The target is a sigma-70 region 3 domain protein from Eubacteriales. The site is a mostly helical surface where a patch of methionines lies among glutamates, a glutamine and a lysine, with aromatic side chains along one edge. The binder is a 116-residue nanobody. All structures and binding outcomes here are computed predictions, and none comes from an experiment.

Target sequence: MHDDFYQMYLEEMGNIPPCTRDEQERLLKEAAEGRKEAKKRLVEGNLRTALEYAREYDGRGVLITDLVQEANMALMMAVEEFSAMENGRLAFDSFTGRKIREALTAAVEEQQSACQTGEELAARVNVLQKVSQALAGELGREATVEELADKMKMSVEEIKGIMKMAMDAMSMNAETMDLEALAEVEGIEITEDEAAEDYDYEE

Starting nanobody: QVQLVESGGGLVRTGGSLRLSCAASGSISRILLFKWYRQAPGLQREWIATIARRYPPVYASSVEGRFTGSRENEETVYLYLNNLEPEDTAVYYCEVIQGLLLKSYWGQGTQVTVSS

In silico complex, binder last:
Amino acid sequence: MHDDFYQMYLEEMGNIPPCTRDEQERLLKEAAEGRKEAKKRLVEGNLRTALEYAREYDGRGVLITDLVQEANMALMMAVEEFSAMENGRLAFDSFTGRKIREALTAAVEEQQSACQTGEELAARVNVLQKVSQALAGELGREATVEELADKMKMSVEEIKGIMKMAMDAMSMNAETMDLEALAEVEGIEITEDEAAEDYDYEE
Amino acid sequence: QVQLVESGGGLVRTGGSLRLSCAASGSISRILLFKWYRQAPGLQREWIATIARRYPPVYASSVEGRFTGSRENEETVYLYLNNLEPEDTAVYYCEVIQGLLLKSYWGQGTQVTVSS
């Protein structure tokens, strides 16, 4: 799926000539005057550079198609920002390169933070599940959320918050995650009917 | 296929304010940019603002300081028009740039009229 769109992009981009030095200087002047076509051509003529930057960040947890989108957005914004400046003290290439790298760095950091949050959530649910099971063994019945909160030295709201975040993660990642694995994270079995069709509840 | 709806235009006195909105619906592809333009009768369409996730908005010099763009969510942006003058009278358009292929979509516009 993503590889197919990426290959289409490479083919389409390959038909767009990069800006020459003289063309870029003319376009920068026209873009400063607010000409939409000059800004569009500046973006198109620098797509290869944006792709090369995106490739430097590949393999760090963000899909290459997402990296290219971030690089292209940064390029488009850099053209807008540079065009709005008085005669720049910066070269266009240095300005755009810095903006693109900043955006790619941020995208990788955001993905890595989300991954750490997901791992932390899974660990908290696993601990919650283990304590619930131990408490059920002690009580001879399923523990209530209040009894679990007391045993964990947590508020009921904290426990409900963890469960809500786990349910939200299931909803966001259903097509990319094994639902049996998610059921273990929550400590609740998921039926195929629940997984397939009847998601309409809210906390 | 993305559908765009601009709203919030109307008639306002010189010095008045309006809030325009641009709401996108349809395609699941990620929206990269929202751009605002305006077109007065007999003139070419003029870019006025660009709004993107995680970026401060960028404005044309003609509206900077008076117009403010903001983002409500992934699919909706606002443009606050303050201290309006008769020269701000125009149809205001939203453009969305979407997806890896940089597809461009336009709304039908919303009329802003500033009376003396």
């Amino acid at each position: 799926m993503h590889d197919d769109f990426y290959q289409m992009y490479l083919e389409e981009m390959g038909n767009i000539p990069p800006c020459t030095r003289d063309e870029q200087e003319r376009l920068l002047k026209e873009a400063a005057e607010g000409r939409k076509e000059a800004k569009k051509r500046l973006v198109e003529g620098n797509l290869r550079t944006a792709l090369e930057y995106a490739r430097e960040y590949d393999g760090r947890g963000v899909l290459i198609t997402d990296l290219v989108q971030e690089a292209n957005m940064a390029l488009m914004m850099a053209v807008e920002e540079f065009s709005a400046m008085e005669n720049g003290r910066l070269a266009f290439d240095s300005f755009t390169g810095r903006k693109i790298r900043e955006a790619l760095t941020a995208a990788v950091e955001e993905q890595q933070s989300a991954c750490q949050t997901g791992e932390e959530l899974a660990a908290r649910v696993n601990v919650l599940q283990k304590v619930s099971q131990a408490l059920a063994g002690e009580l001879g019945r399923e523990a209530t959320v209040e009894e679990l909160a007391d045993k964990m030295k947590m508020s009921v709201e904290e426990i409900k918050g963890i469960m809500k975040m786990a349910m939200d993660a299931m909803s966001m990642n259903a097509e990319t995650m094994d639902l049996e694995a998610l059921a273990e994270v929550e400590g609740i079995e998921i039926t195929e009917d629940e997984a397939a069709e009847d998601y309409d509840y809210e906390e | 296929q993305v559908q765009l709806v601009e709203s919030g235009g109307g008639l306002v006195r010189t010095g008045g304010s309006l809030r325009l909105s641009c709401a996108a619906s349809g395609s699941i592809s990620r929206i990269l940019l929202f751009k605002w333009y305006r077109q007065a009768p007999g003139l070419q369409r003029e870019w006025i603002a660009t709004i993107a996730r995680r970026y401060p908005p960028v404005y044309a010099s003609s509206v900077e300081g008076r117009f403010t763009g903001s983002r409500e969510n992934e699919e909706t942006v606002y443009l606050y028009l303050n201290n309006l003058e008769p020269e701000d009278t125009a149809v205001y358009y939203c453009e969305v740039i979407q997806g890896l292929l940089l597809k461009s979509y336009w709304g039908q516009g919303t009329q802003v009229t500033v009376s003396s």

Numbering runs sequentially along each chain and follows no antibody scheme. In the starting model, binder Leu32, Leu33, Thr50, Ala52, Tyr55 and Ile97 cover the target's Met73, Met76 and Met77. In CDR3, Leu100 and Leu101 reach the region around target Tyr9. Salt bridges join binder Arg30, Arg53 and Arg54 to target Glu70, binder Lys35 to target Glu80, and binder Glu95 to target Lys36. Each variant is made from and compared with the working design, the best sequence so far.

Introducing p.Tyr59Ser is predicted to lower binding. In CDR2, Tyr59 only grazes target Ala84, and serine makes no lasting contact. Elsewhere, salt bridges form to target Asp66 and Glu110, but binder Leu32 leaves target Met76, binder Trp106 leaves target Lys36, and binder Thr50 loses its hydrogen bond to target Glu80. The tyrosine may support the interface indirectly, and it stays.

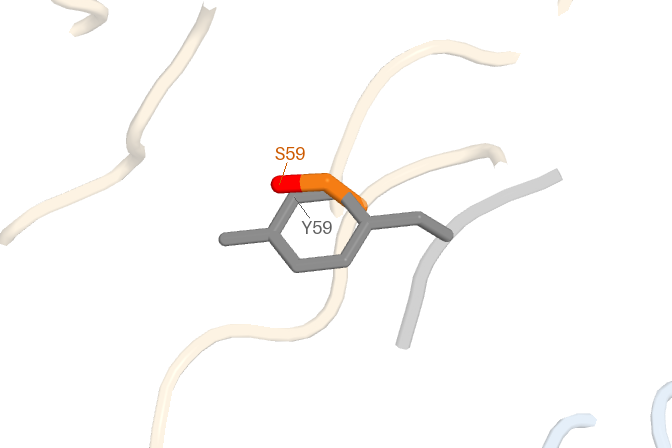
Close-up of p.Tyr59Ser, with the old side chain gray and the new one orange; target residues, blue in these views, are too distant to appear here. Only one of the repeated predictions is pictured each time, with dashes for its possible hydrogen bonds; the text counts only contacts that most of the models share.

Predicted binding after p.Leu32Tyr/p.Ala52Leu/p.Arg53Ile is much weaker. Binder Leu32 in CDR1 and Ala52 in CDR2 rest on target Met76 and Met77 respectively, while binder Arg53 pairs with target Glu70. The variant cannot be placed reliably on the target. Crowding over the methionines and the lost charge are both possible causes, and the working design is unchanged.

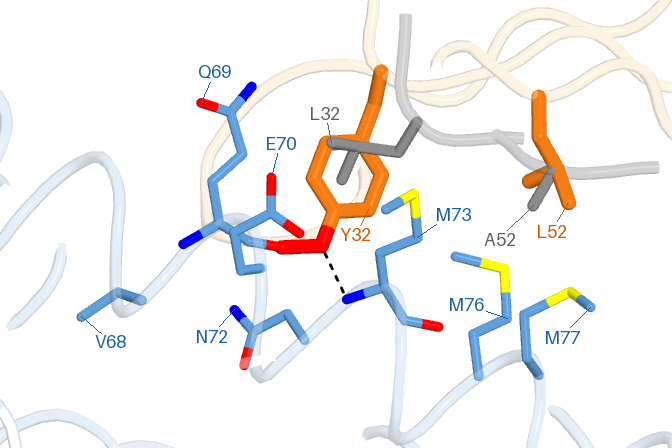
The p.Leu32Tyr/p.Ala52Leu replacements near target Gln69, Glu70, Met73, Met76 and Met77.

With p.Thr50Pro/p.Leu100Ile in place, the nanobody is expected to bind far worse. Binder Thr50 contacts target Met77 and hydrogen-bonds to Glu80, while binder Leu100 nestles among target Phe5, Tyr9, Thr65, Val68 and Gln69. No dependable complex emerges, and the pair is dropped. Proline removes the hydroxyl and may distort the strand, while isoleucine branches closer to the backbone than leucine.

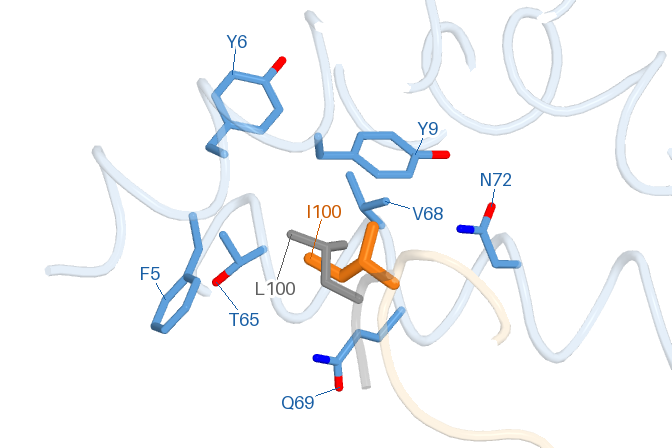
The p.Leu100Ile replacement among target Phe5, Tyr9, Thr65, Val68 and Gln69.

Introducing p.Arg54Ser/p.Leu102Ile sharply lowers predicted binding. Serine cannot reproduce the salt bridge from CDR2 Arg54 to target Glu70, and isoleucine reshapes a CDR3 side chain that skims target Leu47, Asn72 and Met76. The new binding geometry is uncertain, so the contacts cannot apportion the loss. Neither replacement is kept.

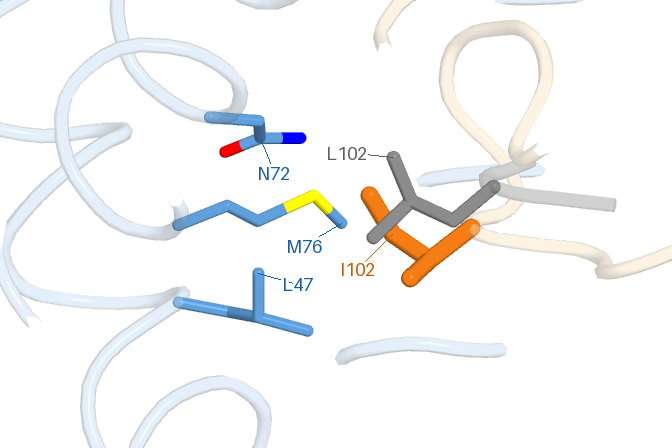
The p.Leu102Ile replacement beside target Leu47, Asn72 and Met76.

Computed binding after p.Arg30Tyr is much weaker. This CDR1 position trades a salt bridge with target Glu70 for packing against Gln69. Binder Leu32 and Leu33 also lose contact with target Met76 and Met77 respectively, and binder Thr50 no longer hydrogen-bonds to target Glu80. The ring seems to unsettle the neighboring loop, so the cost may go beyond charge. Arg30 stays.

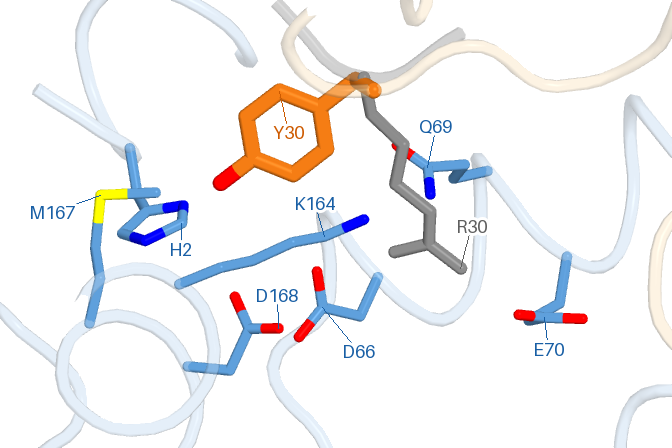
The p.Arg30Tyr replacement with target residues including Asp66, Gln69 and Glu70.

With p.Leu33Phe/p.Ala52Tyr/p.Tyr59Gln in place, the nanobody is predicted to bind far worse. Binder Leu33 and Ala52 lie over target Met76 and Met77, where aromatic rings may not fit, though there is no trustworthy model to confirm this. The variant also removes binder Tyr59, whose replacement by serine is unfavorable on its own. The working design stands.

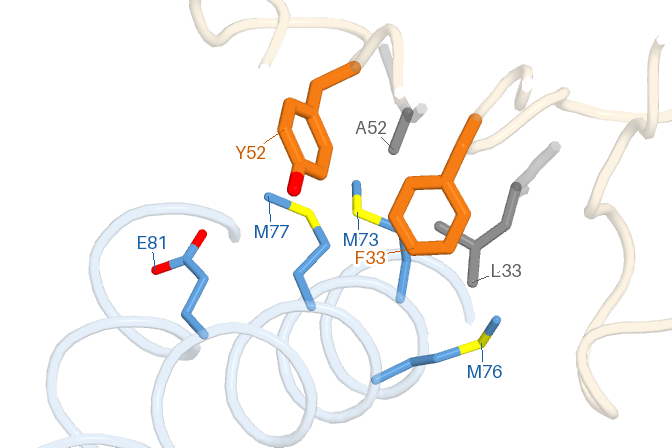
The p.Leu33Phe/p.Ala52Tyr replacements beside target Met73, Met76, Met77 and Glu81.

Introducing p.Arg30Leu/p.Val58Tyr/p.Leu101Lys is expected to lower binding greatly. The original binder residues meet target Glu70, Glu80 and Tyr9 respectively, and the new contacts cannot be assigned with confidence. The set removes a salt-bridging charge, enlarges a CDR2 side chain and puts a charge at a hydrophobic CDR3 contact. Any of these could matter, and none is retained.

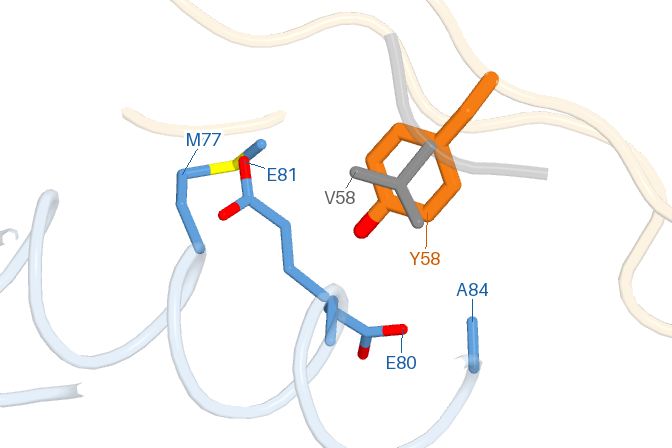
The p.Val58Tyr replacement near target Met77, Glu80, Glu81 and Ala84.

Modelled binding after p.Leu32Ile/p.Thr50Ser/p.Leu100Phe is much weaker. Binder residue 32 moves from target Met76 to Gln69 and Met73. Binder Ser50 keeps target Met77 but releases Glu80, and binder Phe100 loses target Val68. Although binder Val58 gains target Met77, binder Glu95 and Trp106 both disengage from target Lys36. The damage appears spread across the interface, and the variant is set aside.

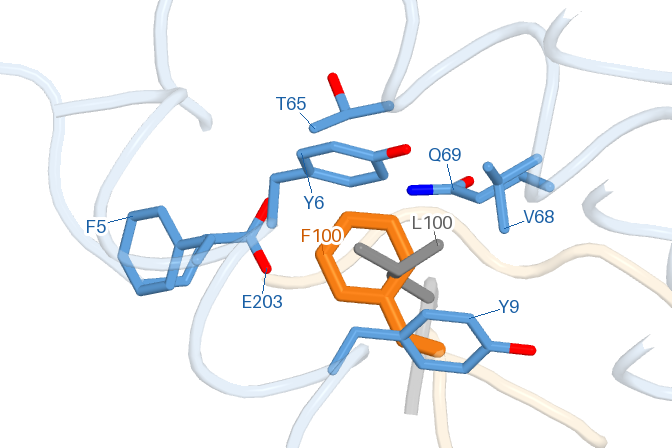
The p.Leu100Phe replacement among target Phe5, Tyr6, Tyr9, Thr65, Val68 and Gln69.

With p.Pro56Leu/p.Leu100Tyr in place, the nanobody is computed to bind far worse. CDR2 position 56 remains at the fringe of target Met77. Binder Tyr100 hydrogen-bonds to the backbone of target Phe5 and Tyr6 but gives up Thr65 and Val68. Target Glu80 loses its hydrogen bond from binder Thr50 and its packing with binder Val58. The new bonds, including a salt bridge to target Glu110, apparently do not compensate, and both replacements are dropped.

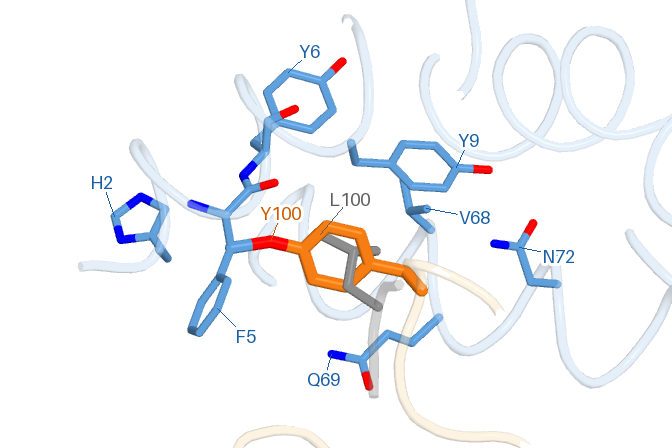
The p.Leu100Tyr replacement with target Phe5, Tyr6, Tyr9, Val68 and Gln69.

Introducing p.Leu33Tyr/p.Leu102Phe is predicted to lower binding steeply. Both binder leucines face target Met76, the first closely and the second loosely. The variant has no well-defined bound arrangement, so overfilling of this space by the rings is only an inference. The working design keeps both leucines.

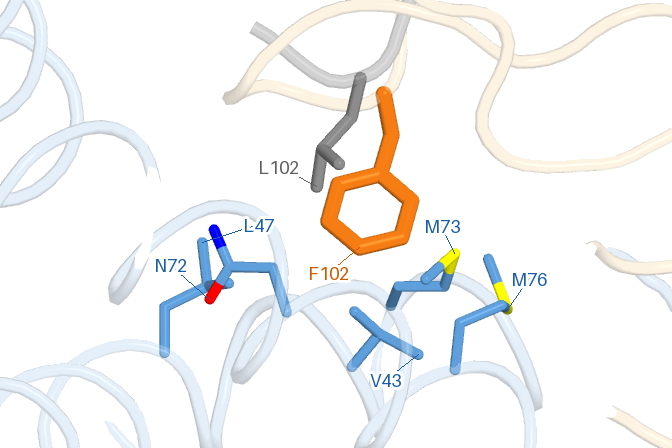
The p.Leu102Phe replacement near target Val43, Leu47, Asn72, Met73 and Met76.

Predicted binding after p.Arg54Gly/p.Leu100Phe is weaker. Glycine removes the salt bridge from binder position 54 to target Glu70. Binder Phe100 keeps all of the leucine's partners and adds target Tyr6, yet binder Glu95 and Trp106 again part from target Lys36. That loss in both Phe100 variants hints that the ring displaces CDR3, although neither isolates it. The pair is not kept.

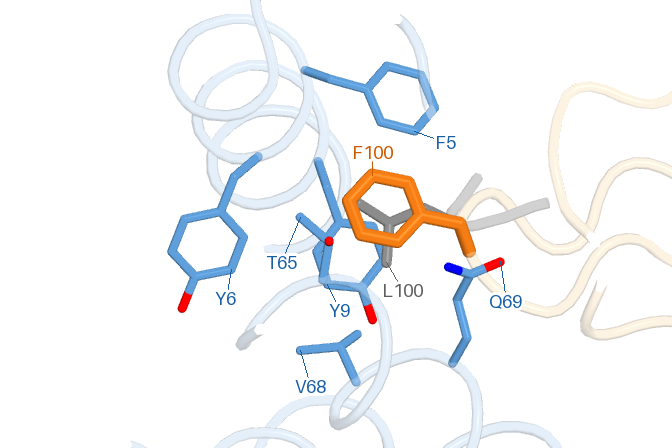
The p.Leu100Phe replacement beside target Phe5, Tyr6, Tyr9, Thr65, Val68 and Gln69.

With p.Pro56Ser/p.Pro57Thr in place, the nanobody is predicted to bind better. Before and after, binder position 56 only brushes target Met77 and position 57 has no persistent partner, so the contacts do not explain the gain. Removing consecutive prolines may let CDR2 settle more comfortably. Both replacements enter the working design.

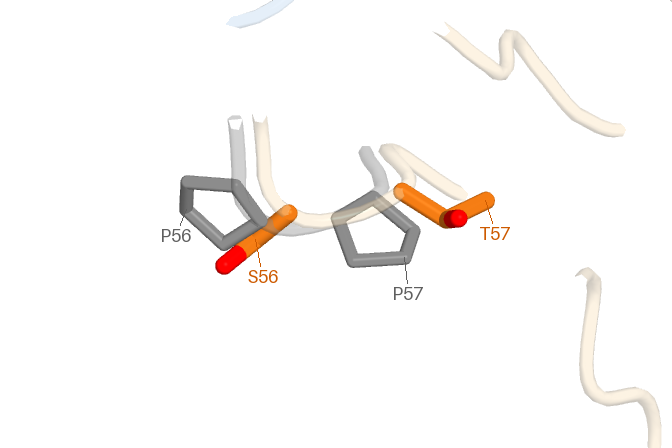
The p.Pro56Ser/p.Pro57Thr replacements, with no target residue near enough to draw.

Introducing p.Tyr55Phe raises predicted binding. Either CDR2 ring lies against target Met73, Ala74 and Met77, and binder Leu32 now reaches target Met73 too. The only chemical difference is the hydroxyl, which is probably costly to bury against such a nonpolar patch. Phe55 is carried forward with Ser56 and Thr57.

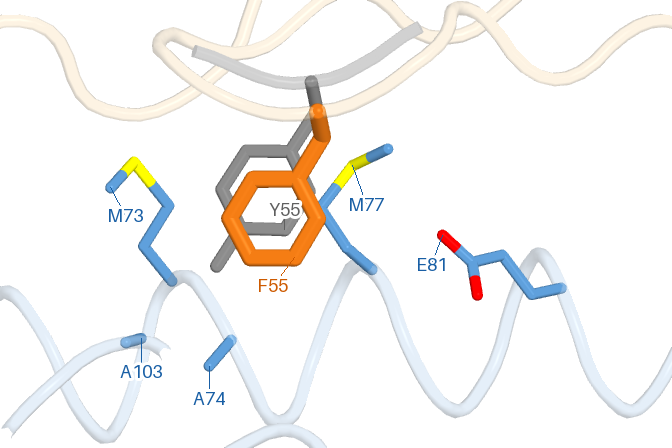
The p.Tyr55Phe replacement among target Met73, Ala74, Met77, Glu81 and Ala103.

Computed binding after p.Leu32Tyr/p.Val58Leu/p.Gly99Asn is much weaker. In the working design, Leu32 contacts target Met73 and Met76, Val58 contacts target Glu80 and Glu81, and Gly99 in CDR3 lightly meets target Gln69. As with the earlier Tyr32 variant, no reliable placement is found. The ring may be too large, or CDR3 may need glycine's flexibility. All three replacements are discarded.

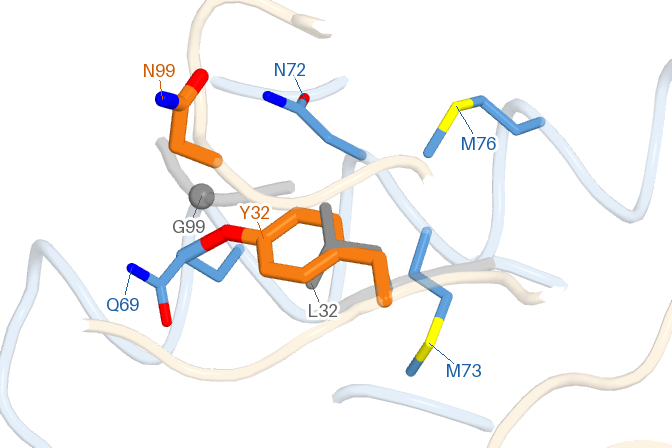
The p.Leu32Tyr/p.Gly99Asn replacements near target Gln69, Asn72, Met73 and Met76.

With p.Leu32Gln/p.Leu33Ala/p.Val58Ile in place, the nanobody is expected to bind better. Binder Gln32 leaves target Met76, stays against Met73 and hydrogen-bonds to Gln69, a good partner for an amide. Binder Ala33 largely withdraws from the methionines, while binder Ile58 adds target Met77 to Glu80 and Glu81.

The nanobody shifts, bringing its Phe55 to target Ala103, its Arg54 against target Glu70, and its Gly99 backbone into a hydrogen bond with target Gln69. Binder Arg30 loses its salt bridge to target Glu70, and binder Thr50 leaves target Glu80. The smaller residue 33 may permit this reseating, but credit belongs to the set, which joins the working design.

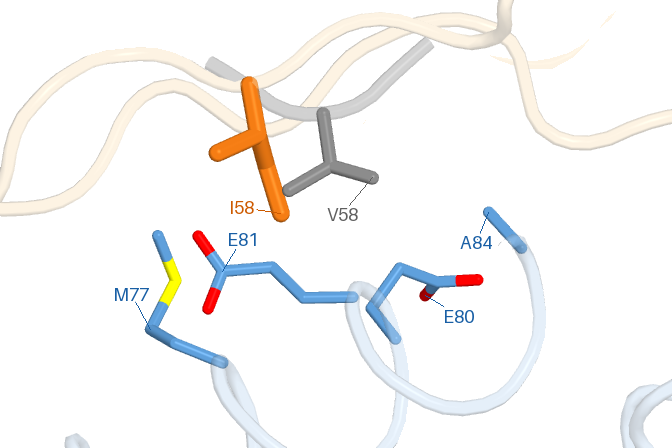
The p.Val58Ile replacement beside target Met77, Glu80, Glu81 and Ala84.

Introducing p.Gln32Leu/p.Phe55Tyr/p.Ile58Val is predicted to lower binding greatly. These starting residues return while Ala33 remains. Binder Leu32 cannot hydrogen-bond to target Gln69 through its side chain, and the bond from binder Gly99 disappears too. Binder Tyr55 keeps only target Met77, losing Met73, Ala74 and Ala103, and binder Val58 makes just glancing contacts. Polar and nonpolar fit both seem to suffer, and the working design is unchanged.

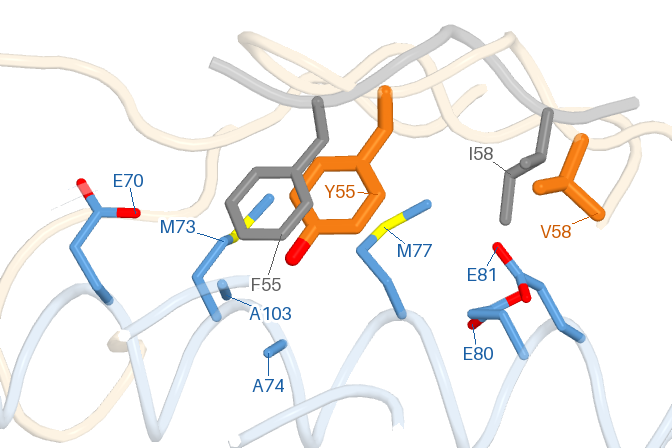
The p.Phe55Tyr/p.Ile58Val replacements with target Met73, Ala74, Met77, Glu80, Glu81 and Ala103.

Modelled binding after p.Ala33Trp/p.Thr50Ser is much weaker. Binder Trp33 covers target Met73, Met76 and Met77, a patch alanine scarcely reaches, while binder Ser50 loses target Met77. The nanobody moves: its Ile31 meets target Asp66, Gln69 and Glu70, but its Gln32 loses packing with target Gln69 and Met73, and framework Trp47 leaves target Glu80. The indole may act as a wedge, though the serine could share the blame. Neither is kept.

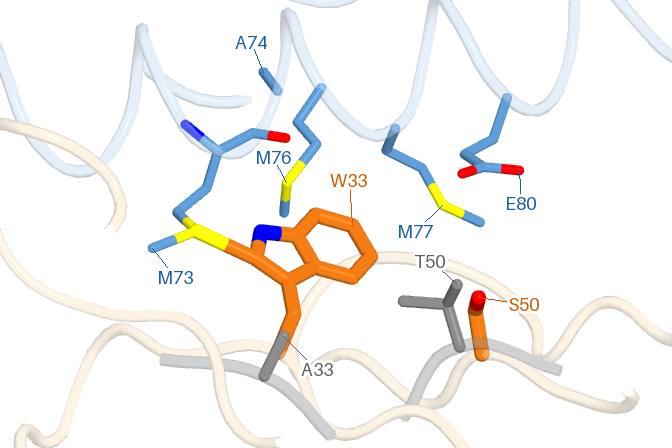
The p.Ala33Trp/p.Thr50Ser replacements near target Met73, Ala74, Met76, Met77 and Glu80.

The best design overall carries p.Leu32Gln/p.Leu33Ala/p.Tyr55Phe/p.Pro56Ser/p.Pro57Thr/p.Val58Ile. It is predicted to bind far better than the starting nanobody, and its interface is modelled with confidence.

Final nanobody: QVQLVESGGGLVRTGGSLRLSCAASGSISRIQAFKWYRQAPGLQREWIATIARRFSTIYASSVEGRFTGSRENEETVYLYLNNLEPEDTAVYYCEVIQGLLLKSYWGQGTQVTVSS

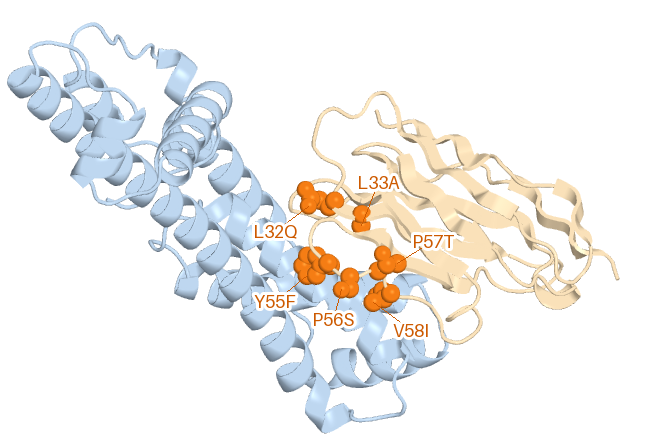
The whole final complex, with the target pale blue, the binder pale orange and side chains that differ from the start as orange spheres.

The predictions favor a close, largely nonpolar cover over target Met73, Met76 and Met77, supplied by binder Thr50, Ala52, Phe55, Ile58, Ile97 and Leu102. Phenylalanine over tyrosine at binder position 55 is the one gain traced to a single replacement. Binder Gln32, Ala33 and Ile58 are favored as a group, providing an amide for target Gln69, a small neighbor and a longer branched side chain. Serine and threonine are preferred as a pair to the prolines at binder positions 56 and 57.

Around this center, the favored design keeps Leu100 and Leu101 against target Tyr9, with backbone hydrogen bonds from binder Gly99 and Leu100 to target Gln69 and Asn72. Charges are matched: binder Arg54 with target Glu70 and Glu110, binder Lys35 with target Glu80, and binder Glu95 with target Lys36. Framework Trp47 also lies against target Glu80, and framework Tyr37 and Trp106 against target Lys36.

The predictions disfavor p.Arg30Tyr and p.Tyr59Ser individually. They also disfavor every variant that replaces binder Thr50 or Arg54, or puts an aromatic ring at binder position 32, 33, 52, 58, 100 or 102, although those changes appear only in combinations. On this surface, a larger side chain that gains local contacts often comes with losses elsewhere in the modelled interface.